Side-chain replacements in an antibody Fv against a DUF4178 protein

The surface this antibody covers is a run of acidic loops, the strands beside them and one face of a helix. It belongs to a DUF4178 domain-containing protein from Flavobacteriales, and the sequence may represent just one domain. All structures and outcomes here are computed, so every change in binding is a prediction and not a measurement.

Target sequence: MKIKDKVYCKDIGIYSGQLTKRKNYIVEEKNAENIRIWNDEGKLRWYSDFYFSLNNEPEITSIHIDDEIENIESDAIEVSIEFSDKTKYGMTFTTPQYLDKILDKESYFSSKHFMIIKYLTEESIKSTVLKLDEQNELIENCKKYE

Starting Fv: VH: DVQLQESGPSLVKPSQTLSLTCSVTGDSKDSGQWSWIRKFPGNRLEYMGYVSRLIPLLYNPSLKSRISITRDTSKNQYYLDLNSVTTEDTATYYCANRRFIYWGQGTLVTVSA VL: DIVLTQSPATLSVTPGNSVSLSCRASQSAGGLNHWYQQKSHESPRLLIKANSTLMSGIPSRFSGSGSGTDFTLSINSVETEDFGMYFCQQRYPGLLTFGGGTKLEIK

Predicted complex (target, then binder):
């Protein structure tokens, strides 16, 4: 990254309210590992360059809940996520109660691409997907589809 | 409307692998989770398991060592393999969605020497 | 395993009379029970989901009740088209089972 480059926030980290995912910023100053930018509050601050990229990421265009939620406290629901570049990803949302019932009969549960939330509602699922995206954690918790 | 159709051999010899295909047509894009169920002579229904794009898969524990359920989403086809069959595996086999709203018509498979 | 016991195994009824079919679980399965009808040479059809929710297109003479381990399917004023097999089902995570069935037949 060079001074006066346009960079995009890929991960907001702990900086909710200061950085916005996919928003561009101009590098005003830099050192080996950091850049200084005008943040969302209009303040000139130093941030690790880890939170930024020269290329912007595709946007989420669809969050689809792939099955009817029969019990908001105890179910396992697959969710499909599509991006503006037409790539598709999937993950399973479940609850502690659902997993507890599985463990009544199994000595352990081990699986990839699971997200555990207290209640399975359309709102709670979608908000969790968006929060994971802001933290640059969404794709690493998903299985990429063809 | 979603439609399901089972296909495969009607006769399988003991010790062979029973292999069935479920073909899904209609508005199947909204569900990626398909189950296999069988009905024995005498009208007993047995849930066999389901497949999804993601783990975990739920198999009937009594079939766990012999069963494999797989998918090819590009063809909207779902497959049941049951290894080492015996005459006790003679049944009508159904595919259905995970919530059992849509069912295929069923296919009778006889296991006989 | 969660065993579902349906009673009676066979129920003979004159059309127009009302009947109740019983399903008992060997242990609590989260209180959710589902009912299916299967007529001769047909696939099973979901009638009632989650104890009491009537599926679209199912006549209102069908109703479900119960909780815990005891569940009931009721048919008010049985019609000739209702004869066939009835199965209950539990969908406890990891332990999905069907009952042994009740045959509803003409008296």
């Amino acid at each position: 990254m060079k001074i006066k480059d346009k960079v995009y926030c890929k991960d907001i980290g702990i900086y909710s309210g200061q950085l916005t995912k996919r928003k561009n910023y101009i590098v005003e100053e830099k050192n080996a590992e950091n850049i200084r930018i005008w943040n969302d509050e209009g303040k000139l601050r130093w941030y690790s360059d880890f939170y930024f990229s020269l290329n912007n990421e595709p946007e989420i265009t669809s969050i689809h809940i792939d099955d009817e939620i029969e019990n908001i406290e105890s179910d396992a629901i697959e969710v499909s996520i599509e991006f503006s570049d037409k790539t598709k990803y999937g993950m399973t949302f479940t609850t502690p109660q659902y997993l507890d019932k599985i463990l009544d009969k199994e000595s352990y549960f081990s699986s990839k691409h699971f997200m555990i939330i207290k209640y399975l509602t359309e709102e709670s699922i979608k908000s969790t997907v968006l929060k994971l995206d802001e933290q640059n954690e969404l794709i690493e918790n998903c299985k990429k589809y063809e | 409307d979603v439609q399901l159709q089972e296909s495969g051999p009607s006769l399988v010899k003991p010790s062979q692998t029973l292999s069935l295909t479920c073909s899904v047509t209609g508005d199947s894009k909204d569900s990626g989770q398909w189950s296999w169920i069988r009905k024995f002579p005498g009208n007993r229904l047995e849930y066999m398991g389901y497949v999804s794009r993601l783990i975990p898969l739920l198999y009937n524990p009594s079939l766990k060592s012999r069963i494999s359920i797989t998918r090819d989403t590009s063809k909207n086809q779902y497959y049941l393999d049951l290894n080492s069959v015996t005459t006790e595996d003679t049944a009508t086999y159904y595919c259905a969605n995970r919530r059992f709203i849509y069912w295929g018509q069923g296919t009778l498979v006889t296991v006989s020497a | 395993d969660i065993v579902l016991t349906q009673s009676p195994a066979t129920l003979s009824v004159t059309p127009g009379n009302s009947v109740s079919l019983s399903c008992r679980a060997s242990q609590s399965a989260g209180g959710l029970n589902h009912w299916y009808q299967q007529k001769s040479h047909e696939s099973p059809r979901l009638l009632i989901k989650a104890n009491s929710t009537l599926m679209s297109g199912i006549p209102s003479r069908f109703s479900g009740s119960g909780s815990g381990t005891d569940f009931t399917l009721s048919i008010n004023s049985v019609e000739t088209e209702d004869f066939g097999m009835y199965f209950c089902q539990q969908r406890y995570p990891g332990l999905l089972t069907f009952g042994g069935g009740t045959k509803l037949e003409i008296k």

Numbering runs sequentially along each chain, not by an antibody scheme. Antibody residues are labelled VH or VL, and unlabelled residues are the target's. The starting Fv is the current lead to begin with.

The first mutant combines VH Arg53 to Glu with VL Pro93 to Val, and is predicted to bind more weakly. In CDR-H2, VH Arg53 rests on Tyr145 and hydrogen bonds to Lys143 through its backbone, while VL Pro93 in CDR-L3 sits against Tyr98, Lys101 and Ile102 on the helix. The mutant cannot be placed reliably, so its contacts are unknown. Reversing a charge near an acidic surface may be costly, but either replacement could be responsible.

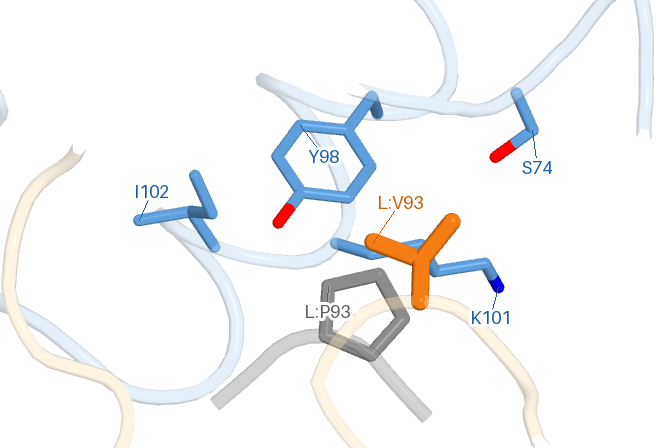
VL Pro93 to Val beside Tyr98, Lys101 and Ile102, with the old side chain gray, the new one orange and target residues blue. Each close-up shows one of several predicted models, with close polar atoms joined by dashes; only those that persist from model to model count as bonds in the text.

With VH Ser52 to Lys and VH Arg53 to Ser, predicted binding is much weaker. VH Ser52 hydrogen bonds to Glu78 on a strand. Lysine complements that charge but may be too long for the space, and serine is unlikely to replace the arginine's contact with Tyr145. There is no dependable pose to check this against.

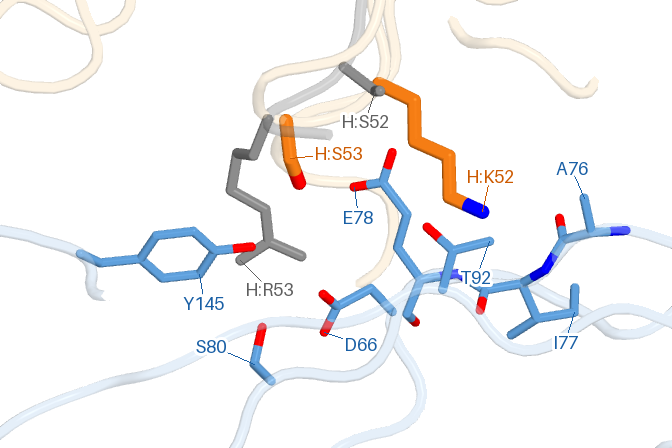
VH Ser52 to Lys and VH Arg53 to Ser near Glu78 and Tyr145, superimposed on the earlier pose.

Next come VH Arg53 to Phe, VL Leu32 to Glu, VL Pro93 to Lys and VL Leu95 to Met, and the modelled interface deteriorates. In the current lead, VL Leu32 in CDR-L1 grazes Asn71 and VL Leu95 lies against Lys105. The mutant's placement is uncertain, although a lysine facing Lys101 and a glutamate near the acidic loops are both plausible sources of repulsion.

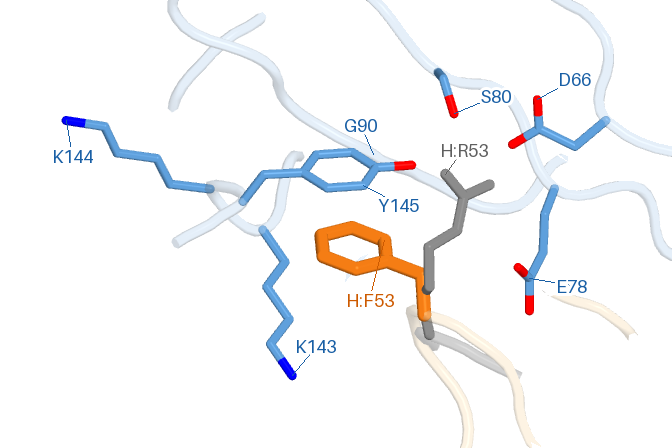
VH Arg53 to Phe near Asp66, Lys143 and Tyr145.

VH Leu54 to Pro with VH Arg99 to Thr is predicted to bind far more weakly. VH Leu54 nestles against Glu78, Gly90, Met91 and Lys143. VH Arg99, in CDR-H3, makes salt bridges to Asp67, Glu70 and Asp75 and a hydrogen bond to the Glu68 backbone. No trustworthy pose emerges, but threonine cannot supply that charge, and proline may distort CDR-H2.

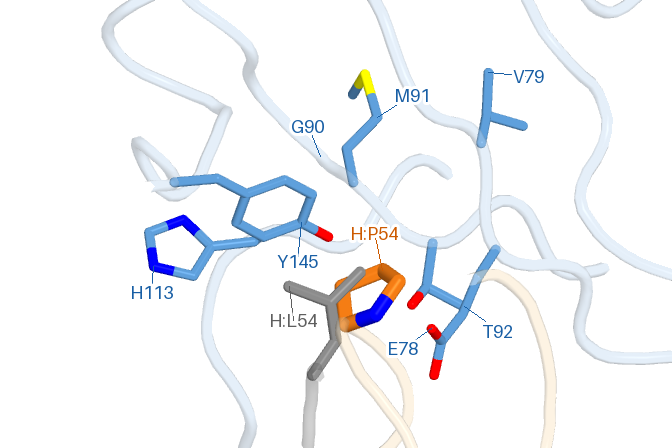
VH Leu54 to Pro near Glu78, Gly90 and Met91, superimposed on the earlier pose.

VH Ser52 to Asn, on its own, gives weaker predicted binding. Asparagine could in principle keep serine's hydrogen bond to Glu78, yet the model finds no convincing way to seat this mutant. The position probably has little room for anything bigger.

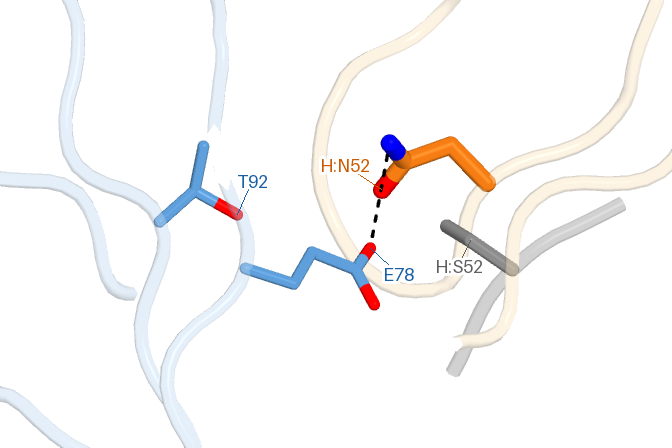
VH Ser52 to Asn beside Glu78 and Thr92.

For VH Ser52 to Asp, VH Leu54 to Arg, VH Leu58 to Thr and VL Leu32 to Asp together, the modelled interface deteriorates sharply. VH Leu58 only brushes Tyr98 and Ile102 in the current lead. Likelier suspects are the aspartate introduced beside Glu78 and the charge replacing the well-packed VH Leu54, though the pose is again unresolved. None of the replacements so far is kept.

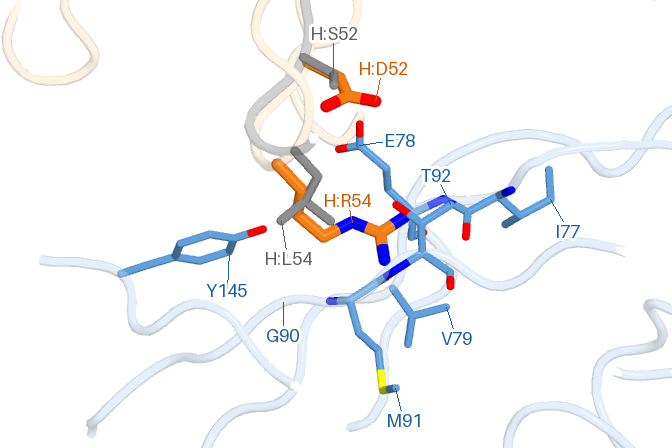
VH Ser52 to Asp and VH Leu54 to Arg near Glu78, Gly90 and Met91, superimposed on the earlier pose.

The mutant carrying VH Ile55 to Glu and VL Pro93 to Leu is predicted to bind more tightly, and becomes the current lead. VH position 55 trades glancing contacts with Thr92, Ser111 and Phe114 for equally light ones with Lys112 and Lys143, which may suit an acid. VL Leu93 meets the same helix residues as the proline, perhaps filling the hydrophobic patch better. The pose shifts, adding hydrogen bonds from VH Gln33 to Glu78, VL His34 to Glu70 and the VL Gly30 backbone to Asn71. VH Arg98 and VH Arg99 lose their bonds to the target backbone. The gain cannot be assigned to either replacement alone.

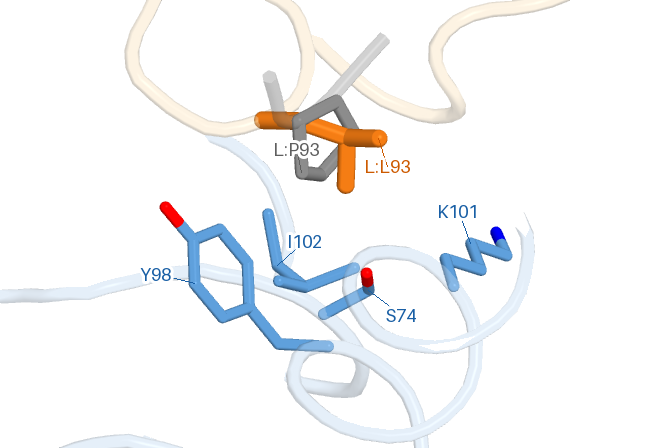
VL Pro93 to Leu beside Tyr98, Lys101 and Ile102.

Adding VH Gln33 to Tyr and VL Gly94 to Glu makes predicted binding weaker, so the pair is dropped. In CDR-H1, the tyrosine exchanges glutamine's hydrogen bond to Glu78 for one to that residue's backbone, and leans against it. VL Glu94 hydrogen bonds to Tyr98, which glycine hardly reached. Both look useful locally, but the pose moves. VH Arg98 and VH Arg99 recover their backbone bonds, while VL Arg91 loses Asp75 and the Glu68 backbone, and VL Gly30 loses Asn71. The VL losses may outweigh the gains.

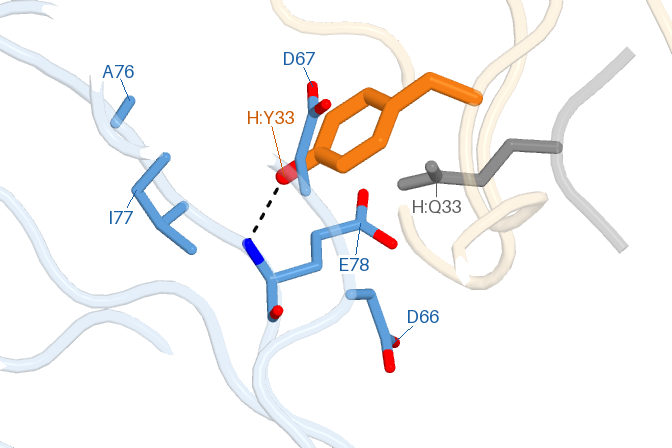
VH Gln33 to Tyr near Asp66, Asp67 and Glu78.

VL Leu32 to His with VL Tyr92 to Glu leaves predicted binding about the same, and is not kept. The leucine lies against Glu70, whereas histidine bonds to its backbone and contacts Asn71. VL Glu92 swaps a faint contact with Lys101 for a hydrogen bond to Asn71. As the pose shifts, VH Leu57 reaches Thr92 and Phe109, but VL Arg91 again lets go of Asp75 and Glu68, so the changes seem to cancel.

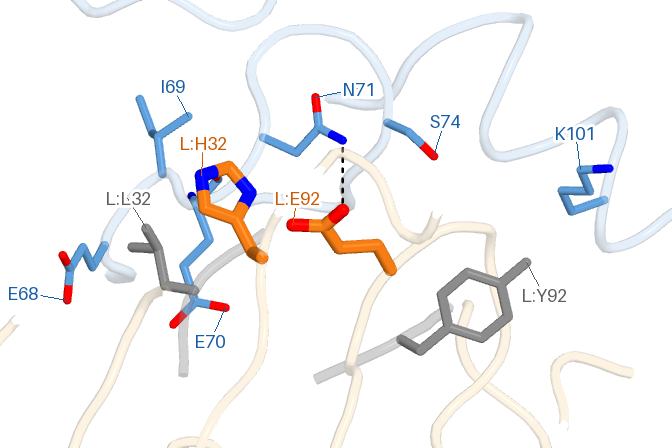
VL Leu32 to His and VL Tyr92 to Glu near Glu70, Asn71 and Lys101.

With VH Pro56 to Asn and VL Leu32 to Pro, the modelled interface improves, and both pass into the current lead. VH Pro56 has no consistent partner, while asparagine touches Glu78 and hydrogen bonds to it, a natural job for an amide. VL Pro32 keeps the contact with Glu70, and the VH Arg53 backbone bond to Lys143 disappears. The new bond is a tempting explanation, but the proline could also help by stiffening CDR-L1.

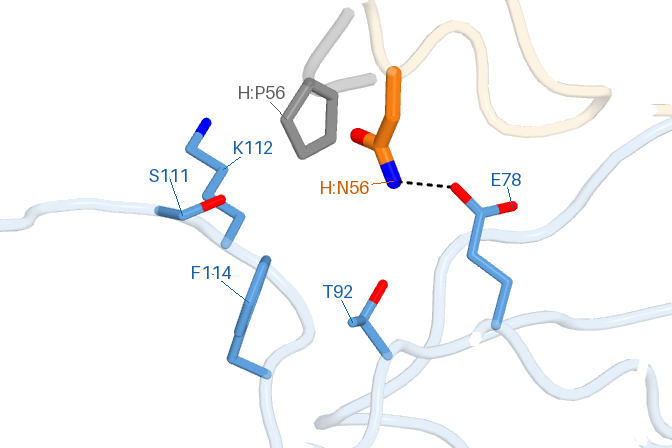
VH Pro56 to Asn near Glu78 and Thr92.

VH Gln33 to Tyr now comes by itself, and the mutant is predicted to bind more tightly, becoming the current lead. By this stage the glutamine only skims Asp67 and Glu78. Tyrosine spreads across Asp66, Asp67 and Glu78 and bonds to the Glu78 backbone, while VH Asn56 loses its packing on that residue. The ring appears to fill underused space. Its earlier result may reflect the accompanying replacement, the different background, or both.

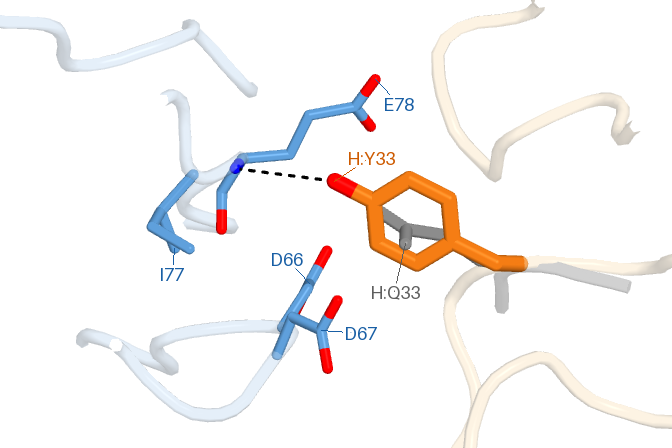
VH Gln33 to Tyr beside Asp66, Asp67 and Glu78.

Predicted binding is stronger with VH Leu58 to Phe, VH Ile101 to Arg, VL Gly31 to Asn and VL Gly94 to Glu, and all four enter the current lead. VH Arg101 forms a salt bridge with Glu68 where isoleucine had no lasting contact, and VL Glu94 again bonds to Tyr98. VL Asn31 extends a light touch on Glu70 to Asn71 and Ser74, and neither residue at VH position 58 holds a contact. Elsewhere, the VH Leu54 backbone bonds to Glu78 and VL Tyr92 settles on Lys101, while VL Arg91 gives up its links to Asp67 and Glu68. Another positive charge on the acidic loop makes chemical sense, but its contribution is not isolated.

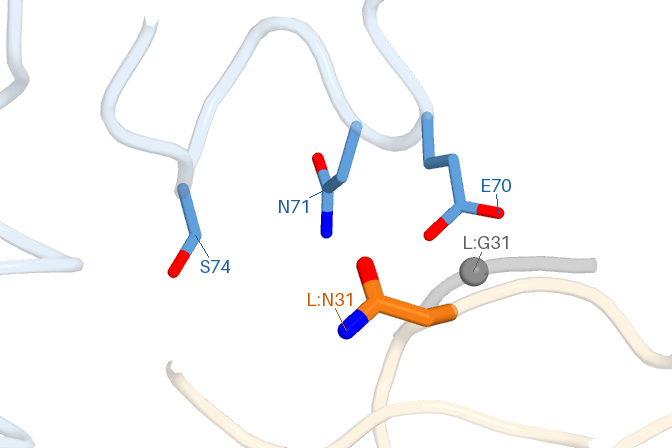
VL Gly31 to Asn near Glu70, Asn71 and Ser74.

VH Phe100 to Leu plus VL Gly30 to Asp is predicted to bind about as well as the current lead, which stays in place. Neither side chain at VH position 100 engages the target consistently. VL Asp30 keeps the backbone bond to Asn71 and adds a salt bridge to Lys101, and VH Arg99 picks up Asp75. Exposed salt bridges often gain little over contact with water, which may apply here.

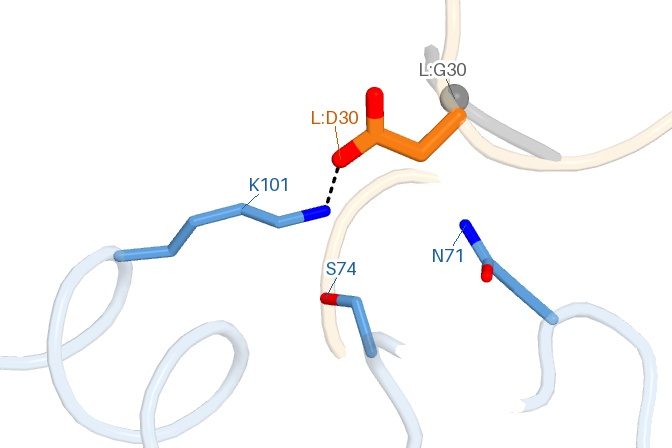
VL Gly30 to Asp near Asn71, Ser74 and Lys101.

When VH Asp30 to Arg is paired with VL Gly30 to Asp, predicted binding is essentially unchanged, and neither is kept. VH Asp30 barely reaches His64 and Asp66, while the arginine bonds to His64 through its backbone. The Lys101 salt bridge reappears, but VH Lys29 comes close to the like-charged Lys88, possibly offsetting it.

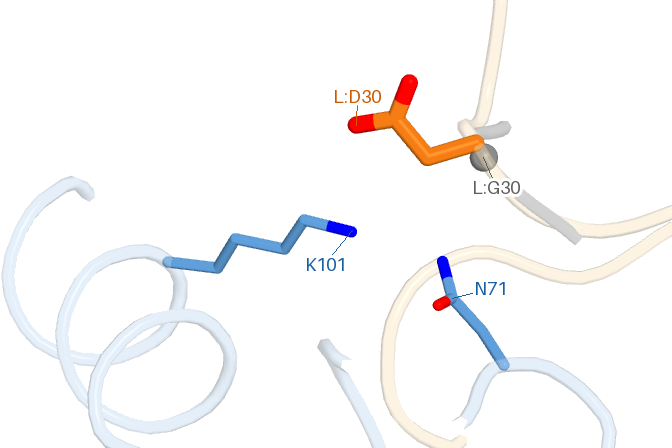
VL Gly30 to Asp beside Asn71 and Lys101.

With VH Tyr33 to Trp, VL Gly30 to Asp, VL Arg91 to Lys and VL Glu94 to Asp, the modelled interface deteriorates and the current lead stands. Tryptophan bonds to Asp67 but lacks tyrosine's broad packing and its bond to the Glu78 backbone. VL Lys91 keeps Asp75 and loses Glu70, and the shorter VL Asp94 no longer bonds to Tyr98. Backbone bonds from VH Lys29 to His64 and VH Leu54 to Glu78 also go. VL Asp30 still pairs with Lys101, so the conservative-looking replacements probably cost more than it adds.

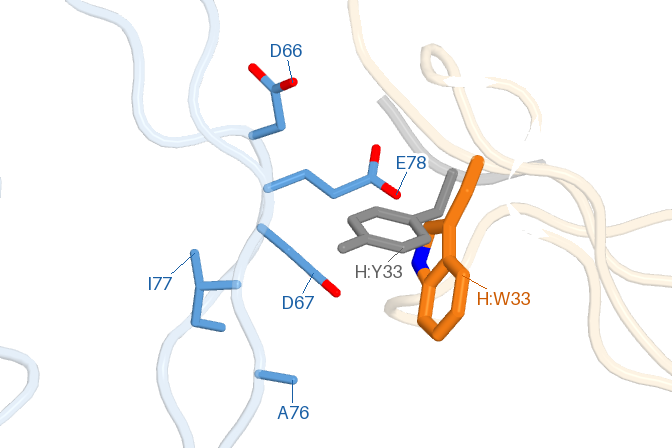
VH Tyr33 to Trp near Asp66, Asp67 and Glu78.

The best design overall therefore carries VH Tyr33, Glu55, Asn56, Phe58 and Arg101 with VL Asn31, Pro32, Leu93 and Glu94. It is predicted to bind much more tightly than the starting Fv, with a confidently modelled interface.

Final Fv: VH: DVQLQESGPSLVKPSQTLSLTCSVTGDSKDSGYWSWIRKFPGNRLEYMGYVSRLENLFYNPSLKSRISITRDTSKNQYYLDLNSVTTEDTATYYCANRRFRYWGQGTLVTVSA VL: DIVLTQSPATLSVTPGNSVSLSCRASQSAGNPNHWYQQKSHESPRLLIKANSTLMSGIPSRFSGSGSGTDFTLSINSVETEDFGMYFCQQRYLELLTFGGGTKLEIK

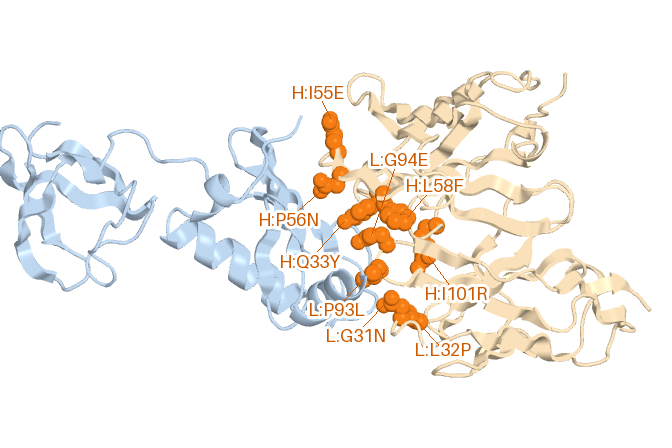
The final complex, with the target pale blue, the Fv pale orange and side chains that differ from the start as orange spheres.

Against this target, the predictions favor positive charge over the acidic loops. VH Arg98, VH Arg99, VH Arg101, VL Lys49 and VL Arg91 between them pair with Asp67, Glu68, Glu70 and Asp75. Around Glu78 they favor a small serine at VH 52, an amide at VH 56 and tyrosine at VH 33. Nearby, VH Leu54 covers Gly90 and Met91, and VH Arg53 spans Asp66, Ser80 and Tyr145. The helix is matched by hydrophobic packing from VL Tyr92 and VL Leu93, with a glutamate at VL 94 long enough to reach Tyr98.

The predictions argue against enlarging VH Ser52. They also suggest leaving VH Arg53, VH Leu54 and VH Arg99 alone, and being wary of look-alike replacements at VH 33, VL 91 and VL 94, though that evidence comes from combined mutants. An extra salt bridge to Lys101 from VL 30 brings no evident predicted gain.